Antibody Variants Against a DUF4911 Protein

The target is a DUF4911 domain-containing protein from Desulfuromonadia.

Target sequence: MIEQGEITRYFQLERRDLVYLKFIVEAYEGLATLSTADRERGIVVISYHRHFAEDLDALLTALGTEIALQEVTGMENLLHA

Starting antibody Fv, numbered sequentially along each chain: VH: QVQLQESGPGLVKPSETLSLTCTVSGFIISNHFWHWVRQAPGKGLEWLGVILPGGLTFYNTPFTSRLTISVDTSKNQFSLKLSSVTAADTAVYYCARLSSRALLHWGQGTLVTVSS VL: EIVLTQSPDFQSVTPKEKVTITCRASQSVDGYLHWYQQKPDQSPKLLIKHASTLLSGIPSRFSGSGSGTDFTLTINSLEAEDAATYYCQQSLPPPSTFGQGTKLEIK

A model of the two together, with the target as the first chain:
């Protein structure tokens, strides 16, 4: 049985921090992907396999002390509306 | 209360490895970005590198072949090793913690002299 | 590498006067420009983050402005305790860089 354990999380941040966030996430060598869901509102999507959850949780906690990074829920419905 | 304190030998011989440790209190070391900065006597500040959660590092370009930054989570410490030192590496070395992408917390600094 | 060039390198200033220090970046740093004060034999102290945000506990005579490539630190009424070296720093994705420093002395 093949399990698909991908975790998708949405974050809002200031647009000026998007390049920085992308740089940091991409430096983790394919552990996670980042895409821009709404550039005007500064909303991004971060996706990763649950096997990397501990590493990504630590990274995102540390990033929260560096930039104003706020996790949002239910945003996928609002973005497609 | 937050404290960062550098420790290590104050004198290192040319061609040897400079080794320093920063002891951290007030933070869980694995949840933050940790920096090393140095300042040669009478000169300006020079950023050396940073270590991120999980051990990812970024080094300033001149140091990529000589610099290693590491973390010991059990001791709440992070360390700097700079190999093949010369007199040009004589400096005060600072450890620092980022907050809001600026270096808010600094250690007191430790002078390391490279001399025969 | 982003080069930060400060001006002036050195300035001797009369107390109560206005002081302006500039920092020019070789490419845009999008407001990720910070100012530090360093007194002799002390660690640097963060004064202003993100070009213009004054840190808590820093006297209101300090202010910062600018965006893109041109940034300014202003001390609106210099006090004797402000004699120090001032550094700008950019914090775009690594590597970070500092300006060469501006030393202020009191006449």
């Amino acid at each position: 049985m093949i399990e698909q354990g991908e975790i998708t999380r949405y974050f809002q941040l200031e647009r000026r921090d998007l390049v920085y966030l992308k740089f940091i996430v991409e430096a983790y060598e394919g552990l996670a992907t980042l895409s821009t869901a709404d550039r005007e509102r500064g909303i991004v999507v971060i996706s990763y396999h649950r096997h990397f959850a501990e590493d990504l949780d630590a990274l995102l906690t540390a990033l929260g002390t560096e930039i104003a990074l706020q996790e949002v829920t239910g945003m996928e419905n609002l973005l497609h509306a | 209360q937050v404290q960062l304190q550098e420790s290590g030998p104050g004198l290192v011989k040319p061609s040897e490895t400079l080794s320093l440790t920063c002891t951290v209190s007030g933070f869980i070391i694995s949840n933050h970005f940790w920096h090393w900065v140095r300042q040669a006597p009478g000169k300006g500040l020079e950023w050396l590198g940073v270590i991120l959660p999980g051990g990812l590092t970024f080094y300033n370009t001149p140091f990529t072949s000589r610099l290693t930054i590491s973390v010991d989570t059990s001791k709440n410490q992070f360390s700097l090793k700079l190999s093949s030192v010369t007199a040009a590496d004589t400096a005060v070395y600072y450890c620092a913690r980022l907050s809001s992408r600026a270096l808010l917390h600094w250690g007191q600094g430790t002078l390391v002299t490279v001399s025969s | 590498e982003i080069v930060l060039t400060q001006s002036p390198d050195f300035q001797s200033v009369t107390p109560k006067e206005k002081v302006t220090i500039t920092c020019r970046a070789s490419q845009s740093v999008d407001g990720y420009l910070h100012w530090y004060q360093q007194k002799p034999d002390q660690s640097p102290k963060l004064l202003i983050k993100h070009a213009s945000t004054l840190l808590s506990g820093i006297p209101s005579r300090f202010s910062g402005s600018g965006s893109g490539t041109d940034f300014t630190l202003t001390i609106n009424s210099l006090e004797a305790e402000d004699a120090a070296t001032y550094y700008c720093q950019q914090s775009l994705p690594p590597p970070s860089t500092f300006g060469q420093g501006t030393k202020l002395e009191i006449k």

Every structure and outcome here is a computed prediction, and none comes from an experiment.

Heavy-chain Leu56→Val, in CDR-H2, is a large predicted gain for binding. Leucine lies against target Ala27 and Tyr28, whereas valine, one carbon smaller, keeps only Tyr28. Losing a contact does not explain a gain, though a compact side chain may fit more easily beside this helix. The Val56 mutant becomes the incumbent, the design on which further mutations are made.

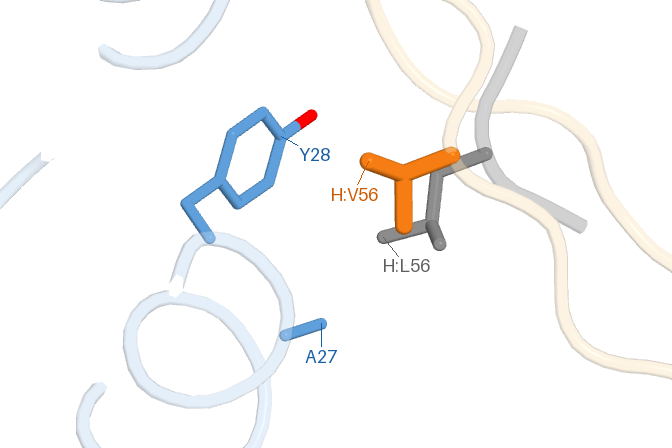
Heavy-chain Leu56→Val is shown with the old side chain gray, the new one orange, and target Ala27 and Tyr28 blue. Each close-up shows one of several predicted models, with close polar atoms joined by dashes; the description keeps to bonds found in a majority of the models.

Carrying heavy-chain Ser100→Asp, in CDR-H3, the antibody is predicted to bind about as well as the incumbent. Both residues form a backbone-to-backbone hydrogen bond with target Thr65, and aspartate adds a backbone hydrogen bond to target Glu66. Since these bonds use the main chain, the side chain probably matters little. Ser100 stays.

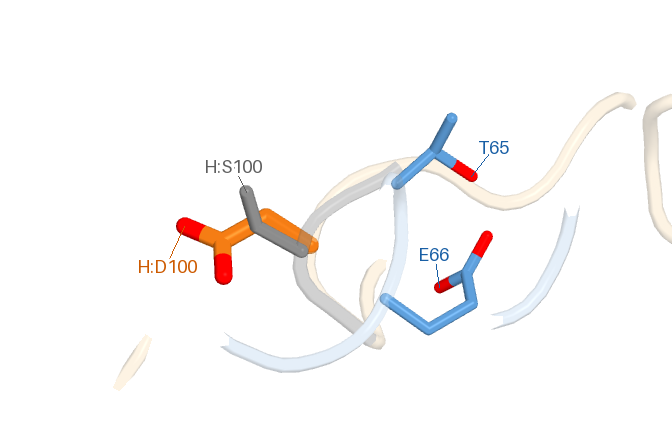
Heavy-chain Ser100→Asp is shown beside target Thr65 and Glu66.

Heavy-chain Leu52→Phe, in CDR-H2, together with heavy-chain Ser100→Thr, yields a binder expected to grip the target far less firmly than the incumbent. Phenylalanine keeps leucine's contact with target Ile24 and reaches Tyr28, while threonine preserves the backbone bond to target Thr65. Elsewhere, heavy-chain Phe33 loses target Leu59. The larger ring may disturb the fit, but this pair alone cannot assign blame. Neither mutation is kept.

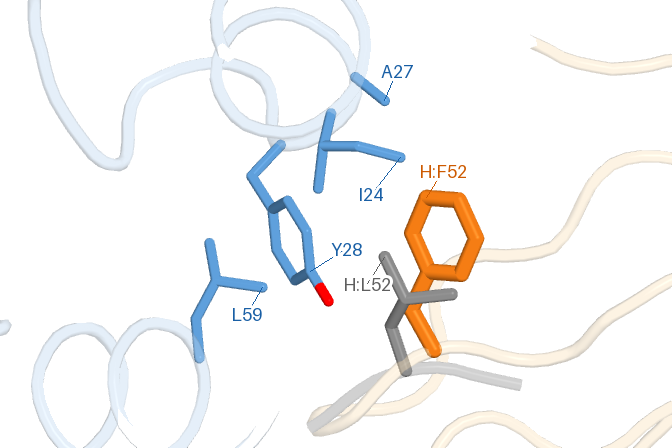
Heavy-chain Leu52→Phe is shown among target Ile24, Ala27, Tyr28 and Leu59.

Heavy-chain Ser100→Leu with light-chain Pro94→Val, in CDR-L3, is a large computed loss for binding. Leucine makes backbone bonds to target Thr65 and Glu66, and valine meets target Phe23 as proline did. However, light-chain Pro93 loses target Tyr20, and heavy-chain Phe33 loses target Leu59. Proline restricts the backbone, so removing it may alter the loop, although the two mutations are not separated here. Both are dropped.

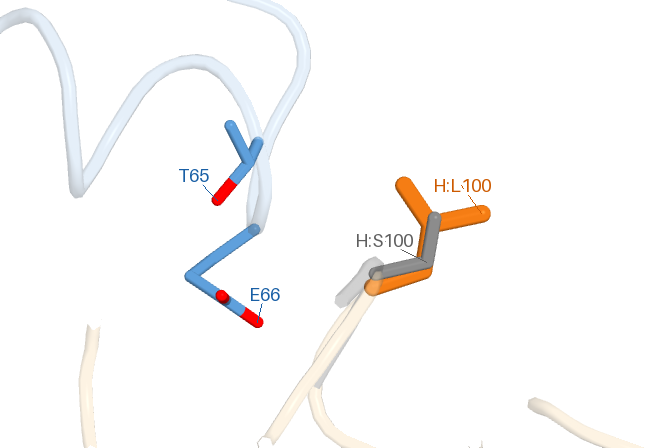
Heavy-chain Ser100→Leu is shown beside target Thr65 and Glu66.

With heavy-chain His32→Ser, in CDR-H1, modelled binding is essentially no different from the incumbent's. Histidine only grazes target Ala62 and Thr65, and serine grazes Ala62 alone, so there seems little to lose. His32 stays.

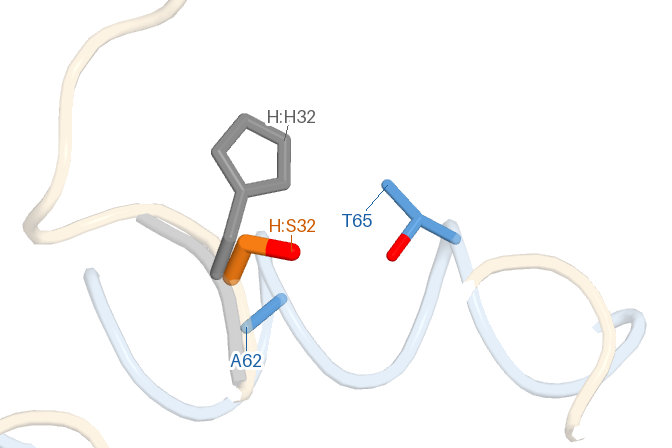
Heavy-chain His32→Ser is shown near target Ala62 and Thr65.

Heavy-chain Leu52→Phe on its own yields a binder predicted to hold the target far less firmly than the incumbent. The ring again adds target Tyr28 to the Ile24 contact, and heavy-chain Val56 picks up target Ala27. These added contacts do not explain the loss, but the site may suit a flexible aliphatic side chain better than a broad, rigid ring. This mutation could therefore account for the earlier loss without any contribution from Thr100. Leu52 stays.

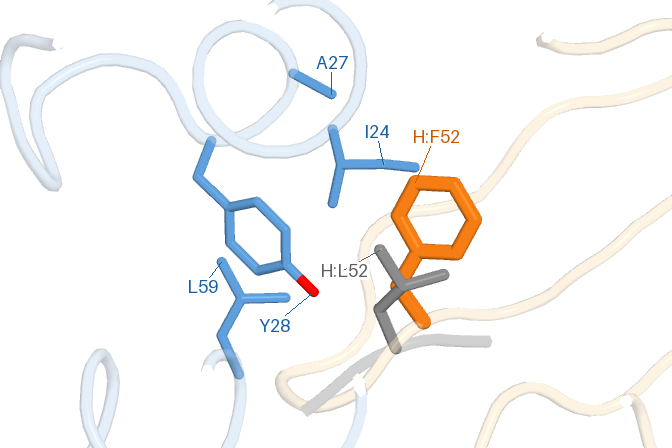
Heavy-chain Leu52→Phe is shown with target Ile24, Ala27, Tyr28 and Leu59.

Heavy-chain Ser30→Gln, in CDR-H1, is predicted to be binding-neutral. Both uncharged polar side chains merely brush target Ala58, and glutamine's extra length finds no partner. The incumbent is unchanged.

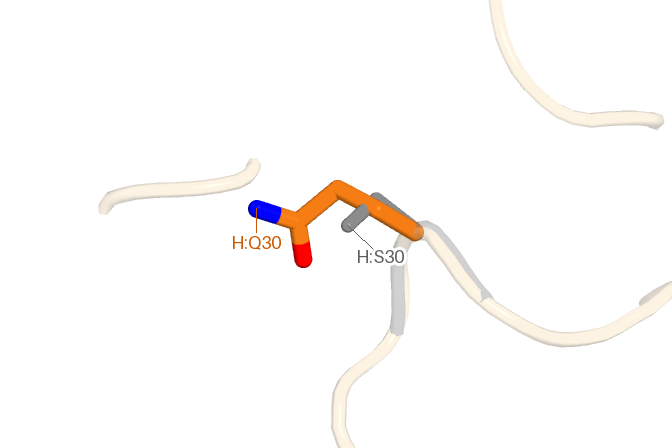
Heavy-chain Ser30→Gln is shown with no target residue near enough to draw.

Carrying heavy-chain Arg101→Tyr, in CDR-H3, the antibody is expected to be a much weaker binder than the incumbent. Arginine forms a salt bridge with target Asp17, lies along Tyr20, Glu66 and Ile67, and makes a backbone hydrogen bond to Glu66. The mutant cannot be placed reliably on the target, so its contacts are unknown. A stiff ring may be unable to follow arginine's path. Arg101 stays.

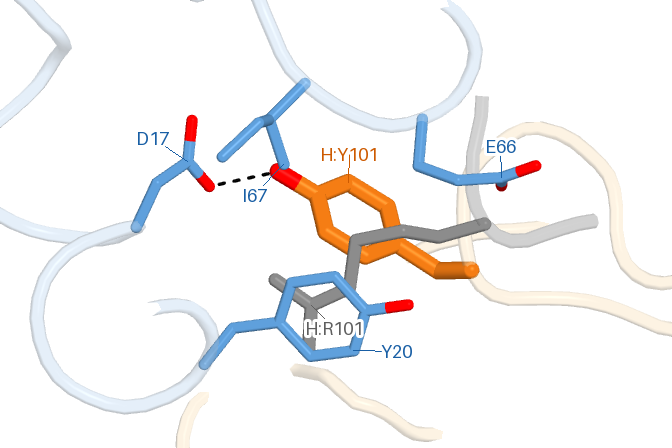
Heavy-chain Arg101→Tyr is shown with target Asp17, Tyr20, Glu66 and Ile67.

Heavy-chain Val56→Leu with heavy-chain Arg101→Leu gives a far looser predicted grip than the incumbent's. The pair replaces the valine beside target Tyr28 and removes the charge that pairs with target Asp17, and no dependable bound structure emerges. Leucine at position 56 has already ranked far below valine, so the loss cannot be pinned on Leu101. Neither mutation is kept.

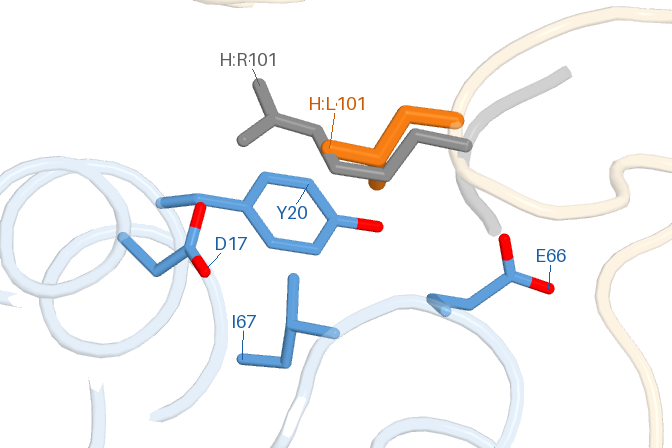
Heavy-chain Arg101→Leu is shown with target Asp17, Tyr20, Glu66 and Ile67.

Heavy-chain Val56→Trp is a large loss for modelled binding. Valine rests against target Tyr28, but the tryptophan mutant's placement is too uncertain to read contacts from. With both leucine and tryptophan faring much worse than valine, limited room is a reasonable inference. Val56 stays.

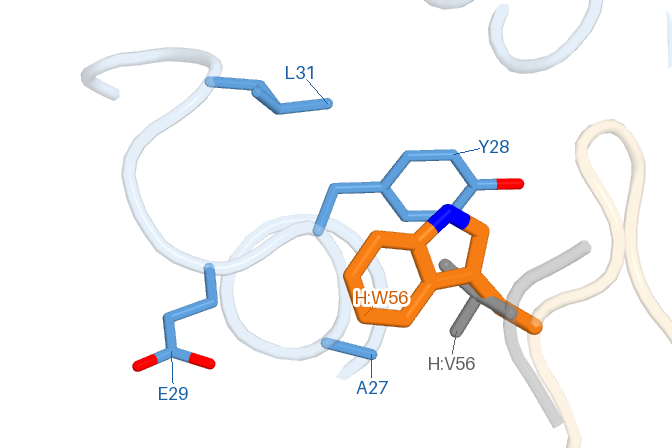
Heavy-chain Val56→Trp is shown near target Ala27, Tyr28, Glu29 and Leu31.

Carrying heavy-chain Ser30→Arg and light-chain Pro93→Leu, in CDR-L3, the antibody is predicted to be a stronger binder than the incumbent. Where serine hardly reached the target, arginine forms salt bridges with target Glu54 and Asp55, and also lies against Glu54 and hydrogen-bonds to its backbone. Leucine keeps proline's contacts with target Tyr20 and Phe23, whose rings suit a nonpolar partner. Heavy-chain Arg101 loses its packing with target Ile67, as does light-chain Tyr32 with target Arg16. The new charge pairing is a plausible cause, but neither mutation is tested alone. Both join Val56 in the new incumbent.

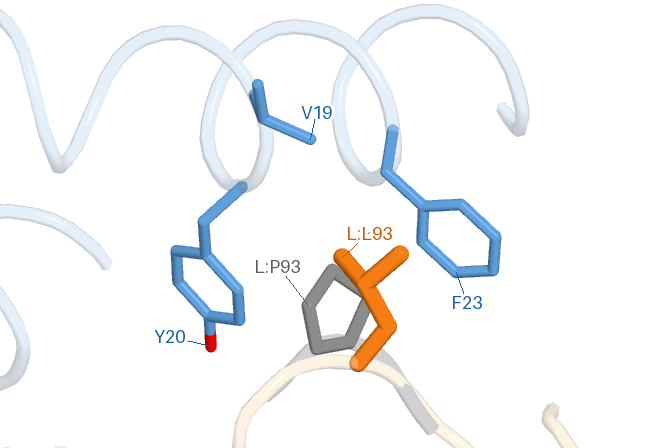
Light-chain Pro93→Leu is shown beside target Val19, Tyr20 and Phe23.

Heavy-chain Asn31→Arg, in CDR-H1, yields a binder computed to grip about as firmly as the incumbent. Either residue leans on target Thr61, and this arginine, unlike its neighbor, forms no salt bridge. Added positive charge apparently does little without a partner. Asn31 stays.

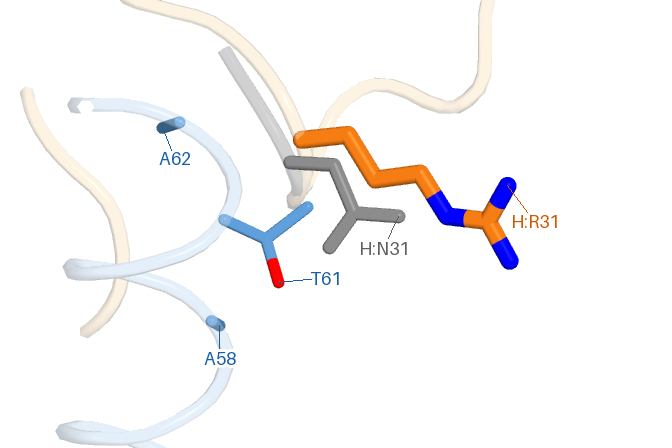
Heavy-chain Asn31→Arg is shown near target Ala58, Thr61 and Ala62.

Heavy-chain Phe33→Arg, in CDR-H1, is a large predicted loss for binding. Phenylalanine covers target Leu59, Ala62, Leu63 and Glu66 along one helix. Arginine gains a salt bridge to target Glu66 and a hydrogen bond to Tyr20, but abandons the nonpolar residues. Heavy-chain Pro53 also loses target Ala62, and heavy-chain Ser100 and Arg101 lose backbone bonds to target Glu66, though Arg101 regains Ile67. The new polar bonds seem a poor exchange for hydrophobic burial. Phe33 stays.

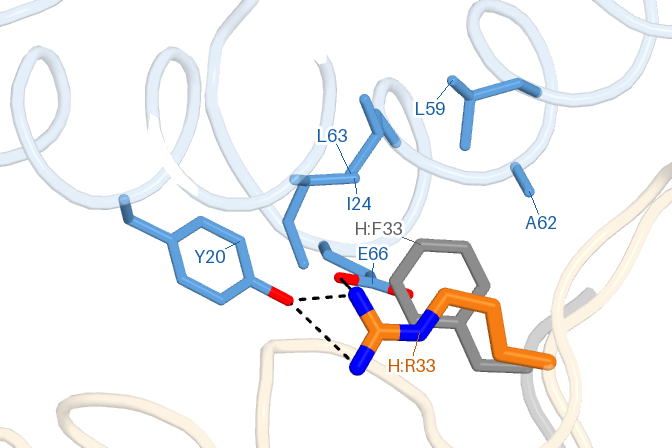
Heavy-chain Phe33→Arg is shown among target Tyr20, Ile24, Leu59, Ala62, Leu63 and Glu66.

With light-chain Pro94→Gln, the antibody is expected to bind more weakly than the incumbent. Glutamine still touches target Phe23 and heavy-chain Arg101 regains target Ile67, but light-chain Leu93 loses target Tyr20. Position 93 lost that same contact in the mutant containing Val94, which suggests that proline holds its neighbor in place. Pro94 stays.

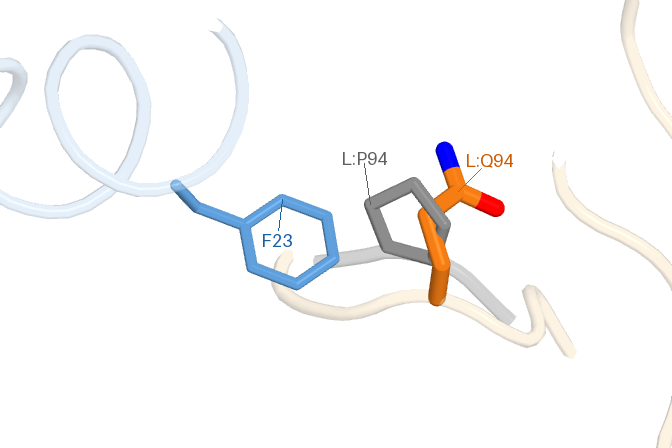
Light-chain Pro94→Gln is shown beside target Phe23.

Heavy-chain Ser99→Ile, in CDR-H3, leaves the predicted grip about as firm as the incumbent's. Both residues only skim target Thr65 and Glu66, so isoleucine's added nonpolar surface seems to go unused. Ser99 stays.

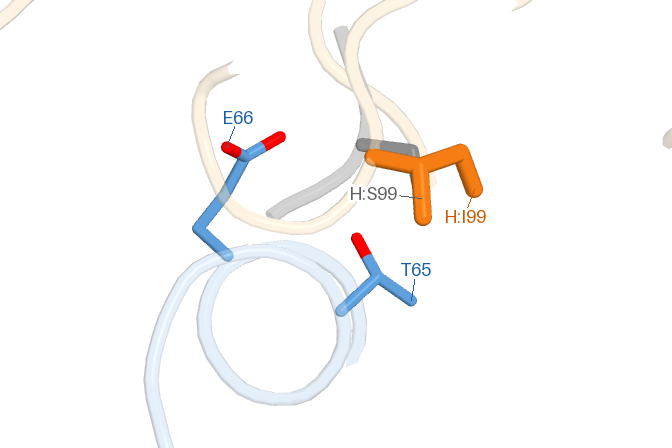
Heavy-chain Ser99→Ile is shown near target Thr65 and Glu66.

Heavy-chain Ser99→Arg with heavy-chain Ser100→Arg is computed to be binding-neutral. Position 99 remains at the fringe of the interface. Arg100 keeps serine's backbone bonds to target Thr65 and Glu66 and adds a hydrogen bond to the backbone of Ile67, to no evident benefit. Neither arginine forms a salt bridge, and both serines stay.

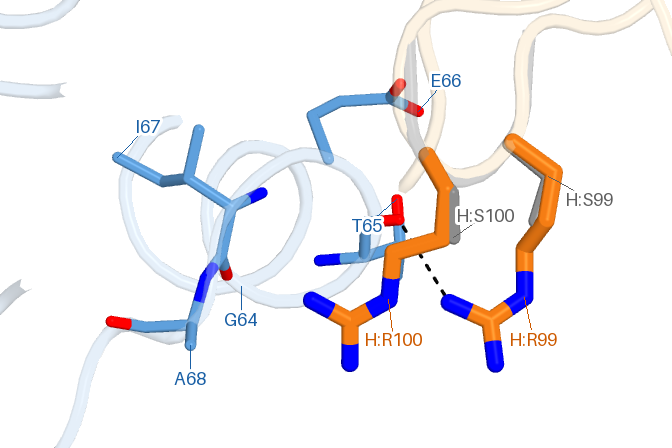
Heavy-chain Ser99→Arg and Ser100→Arg are shown with target Gly64, Thr65, Glu66, Ile67 and Ala68.

Carrying heavy-chain Leu98→Ser, in CDR-H3, the antibody is predicted to bind more strongly than the incumbent. Leucine presses against target Glu66, whereas serine hydrogen-bonds to it. Heavy-chain Arg101 regains target Ile67, while heavy-chain Ser100 loses its backbone bond to Glu66. A small hydroxyl-bearing side chain is plausibly a better neighbor for a carboxylate than a bulky hydrocarbon. Ser98 is carried forward in the new incumbent.

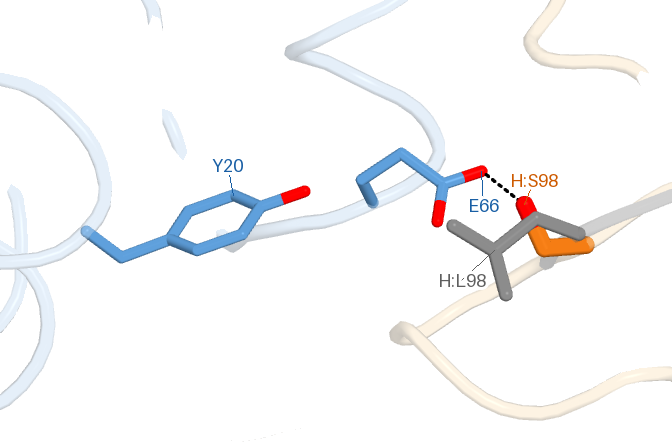
Heavy-chain Leu98→Ser is shown with target Tyr20 and Glu66.

Heavy-chain Phe33→Met with heavy-chain Arg101→Leu yields a binder expected to hold on about as firmly as the incumbent. Methionine keeps target Ala62, Leu63 and Glu66 but loses Leu59. Leucine gives up the salt bridge to target Asp17 while retaining the Tyr20, Glu66 and Ile67 contacts and the backbone bond. Meanwhile, heavy-chain Arg30 gains packing against target Glu54 and a salt bridge to Asp55, and heavy-chain Asn31 gains a backbone bond with target Ala62. The Asp17 bridge thus appears dispensable here, although these gains may mask a cost. Neither mutation is kept.

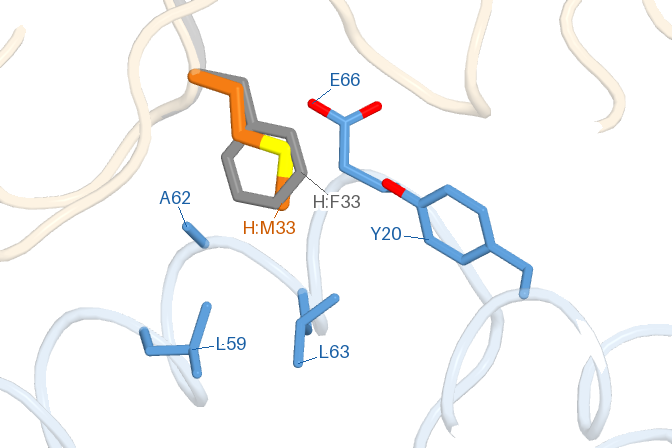
Heavy-chain Phe33→Met is shown among target Tyr20, Leu59, Ala62, Leu63 and Glu66.

The best design of the series carries heavy-chain Ser30→Arg, Leu56→Val and Leu98→Ser with light-chain Pro93→Leu. Its predicted binding is far better than the starting antibody's, and its interface is modelled with confidence.

Final sequence: VH: QVQLQESGPGLVKPSETLSLTCTVSGFIIRNHFWHWVRQAPGKGLEWLGVILPGGVTFYNTPFTSRLTISVDTSKNQFSLKLSSVTAADTAVYYCARSSSRALLHWGQGTLVTVSS VL: EIVLTQSPDFQSVTPKEKVTITCRASQSVDGYLHWYQQKPDQSPKLLIKHASTLLSGIPSRFSGSGSGTDFTLTINSLEAEDAATYYCQQSLLPPSTFGQGTKLEIK

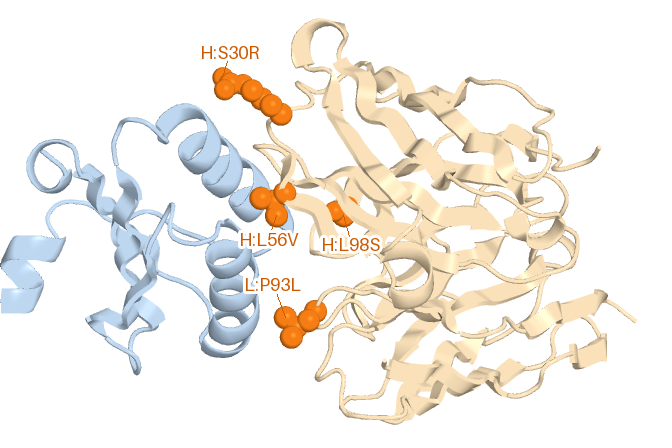
The whole final complex is shown with the target pale blue, the binder pale orange, and side chains that differ from the start as orange spheres.

Against this target, the predictions favor well-fitted nonpolar side chains over the helical surface. Heavy-chain position 33 should offer a hydrophobic group to target Ala62 and Leu63: phenylalanine serves, methionine is tolerated alongside Leu101, and arginine is to be avoided. Near target Ile24 and Tyr28, heavy-chain Leu52 and Val56 are favored over every larger replacement tried. Heavy-chain Pro53 and Phe58 and light-chain Tyr32 also line the interface but are untested. Target Tyr20 and Phe23 are well served by light-chain Leu93 and Pro94, and that proline is best left in place.

Around this core, the predictions favor polar groups that reach a partner: heavy-chain Ser98 at target Glu66, and heavy-chain Arg30 at target Glu54, the latter sharing its credit with light-chain Leu93. Heavy-chain position 101 should cover target Tyr20, Glu66 and Ile67 with arginine or, in at least one setting, leucine, but not tyrosine. The mutations tried at heavy-chain positions 31, 32, 99 and 100 bring no predicted gain, and extra contacts elsewhere are no guarantee of one when they come with excess bulk or put a charge on a nonpolar patch.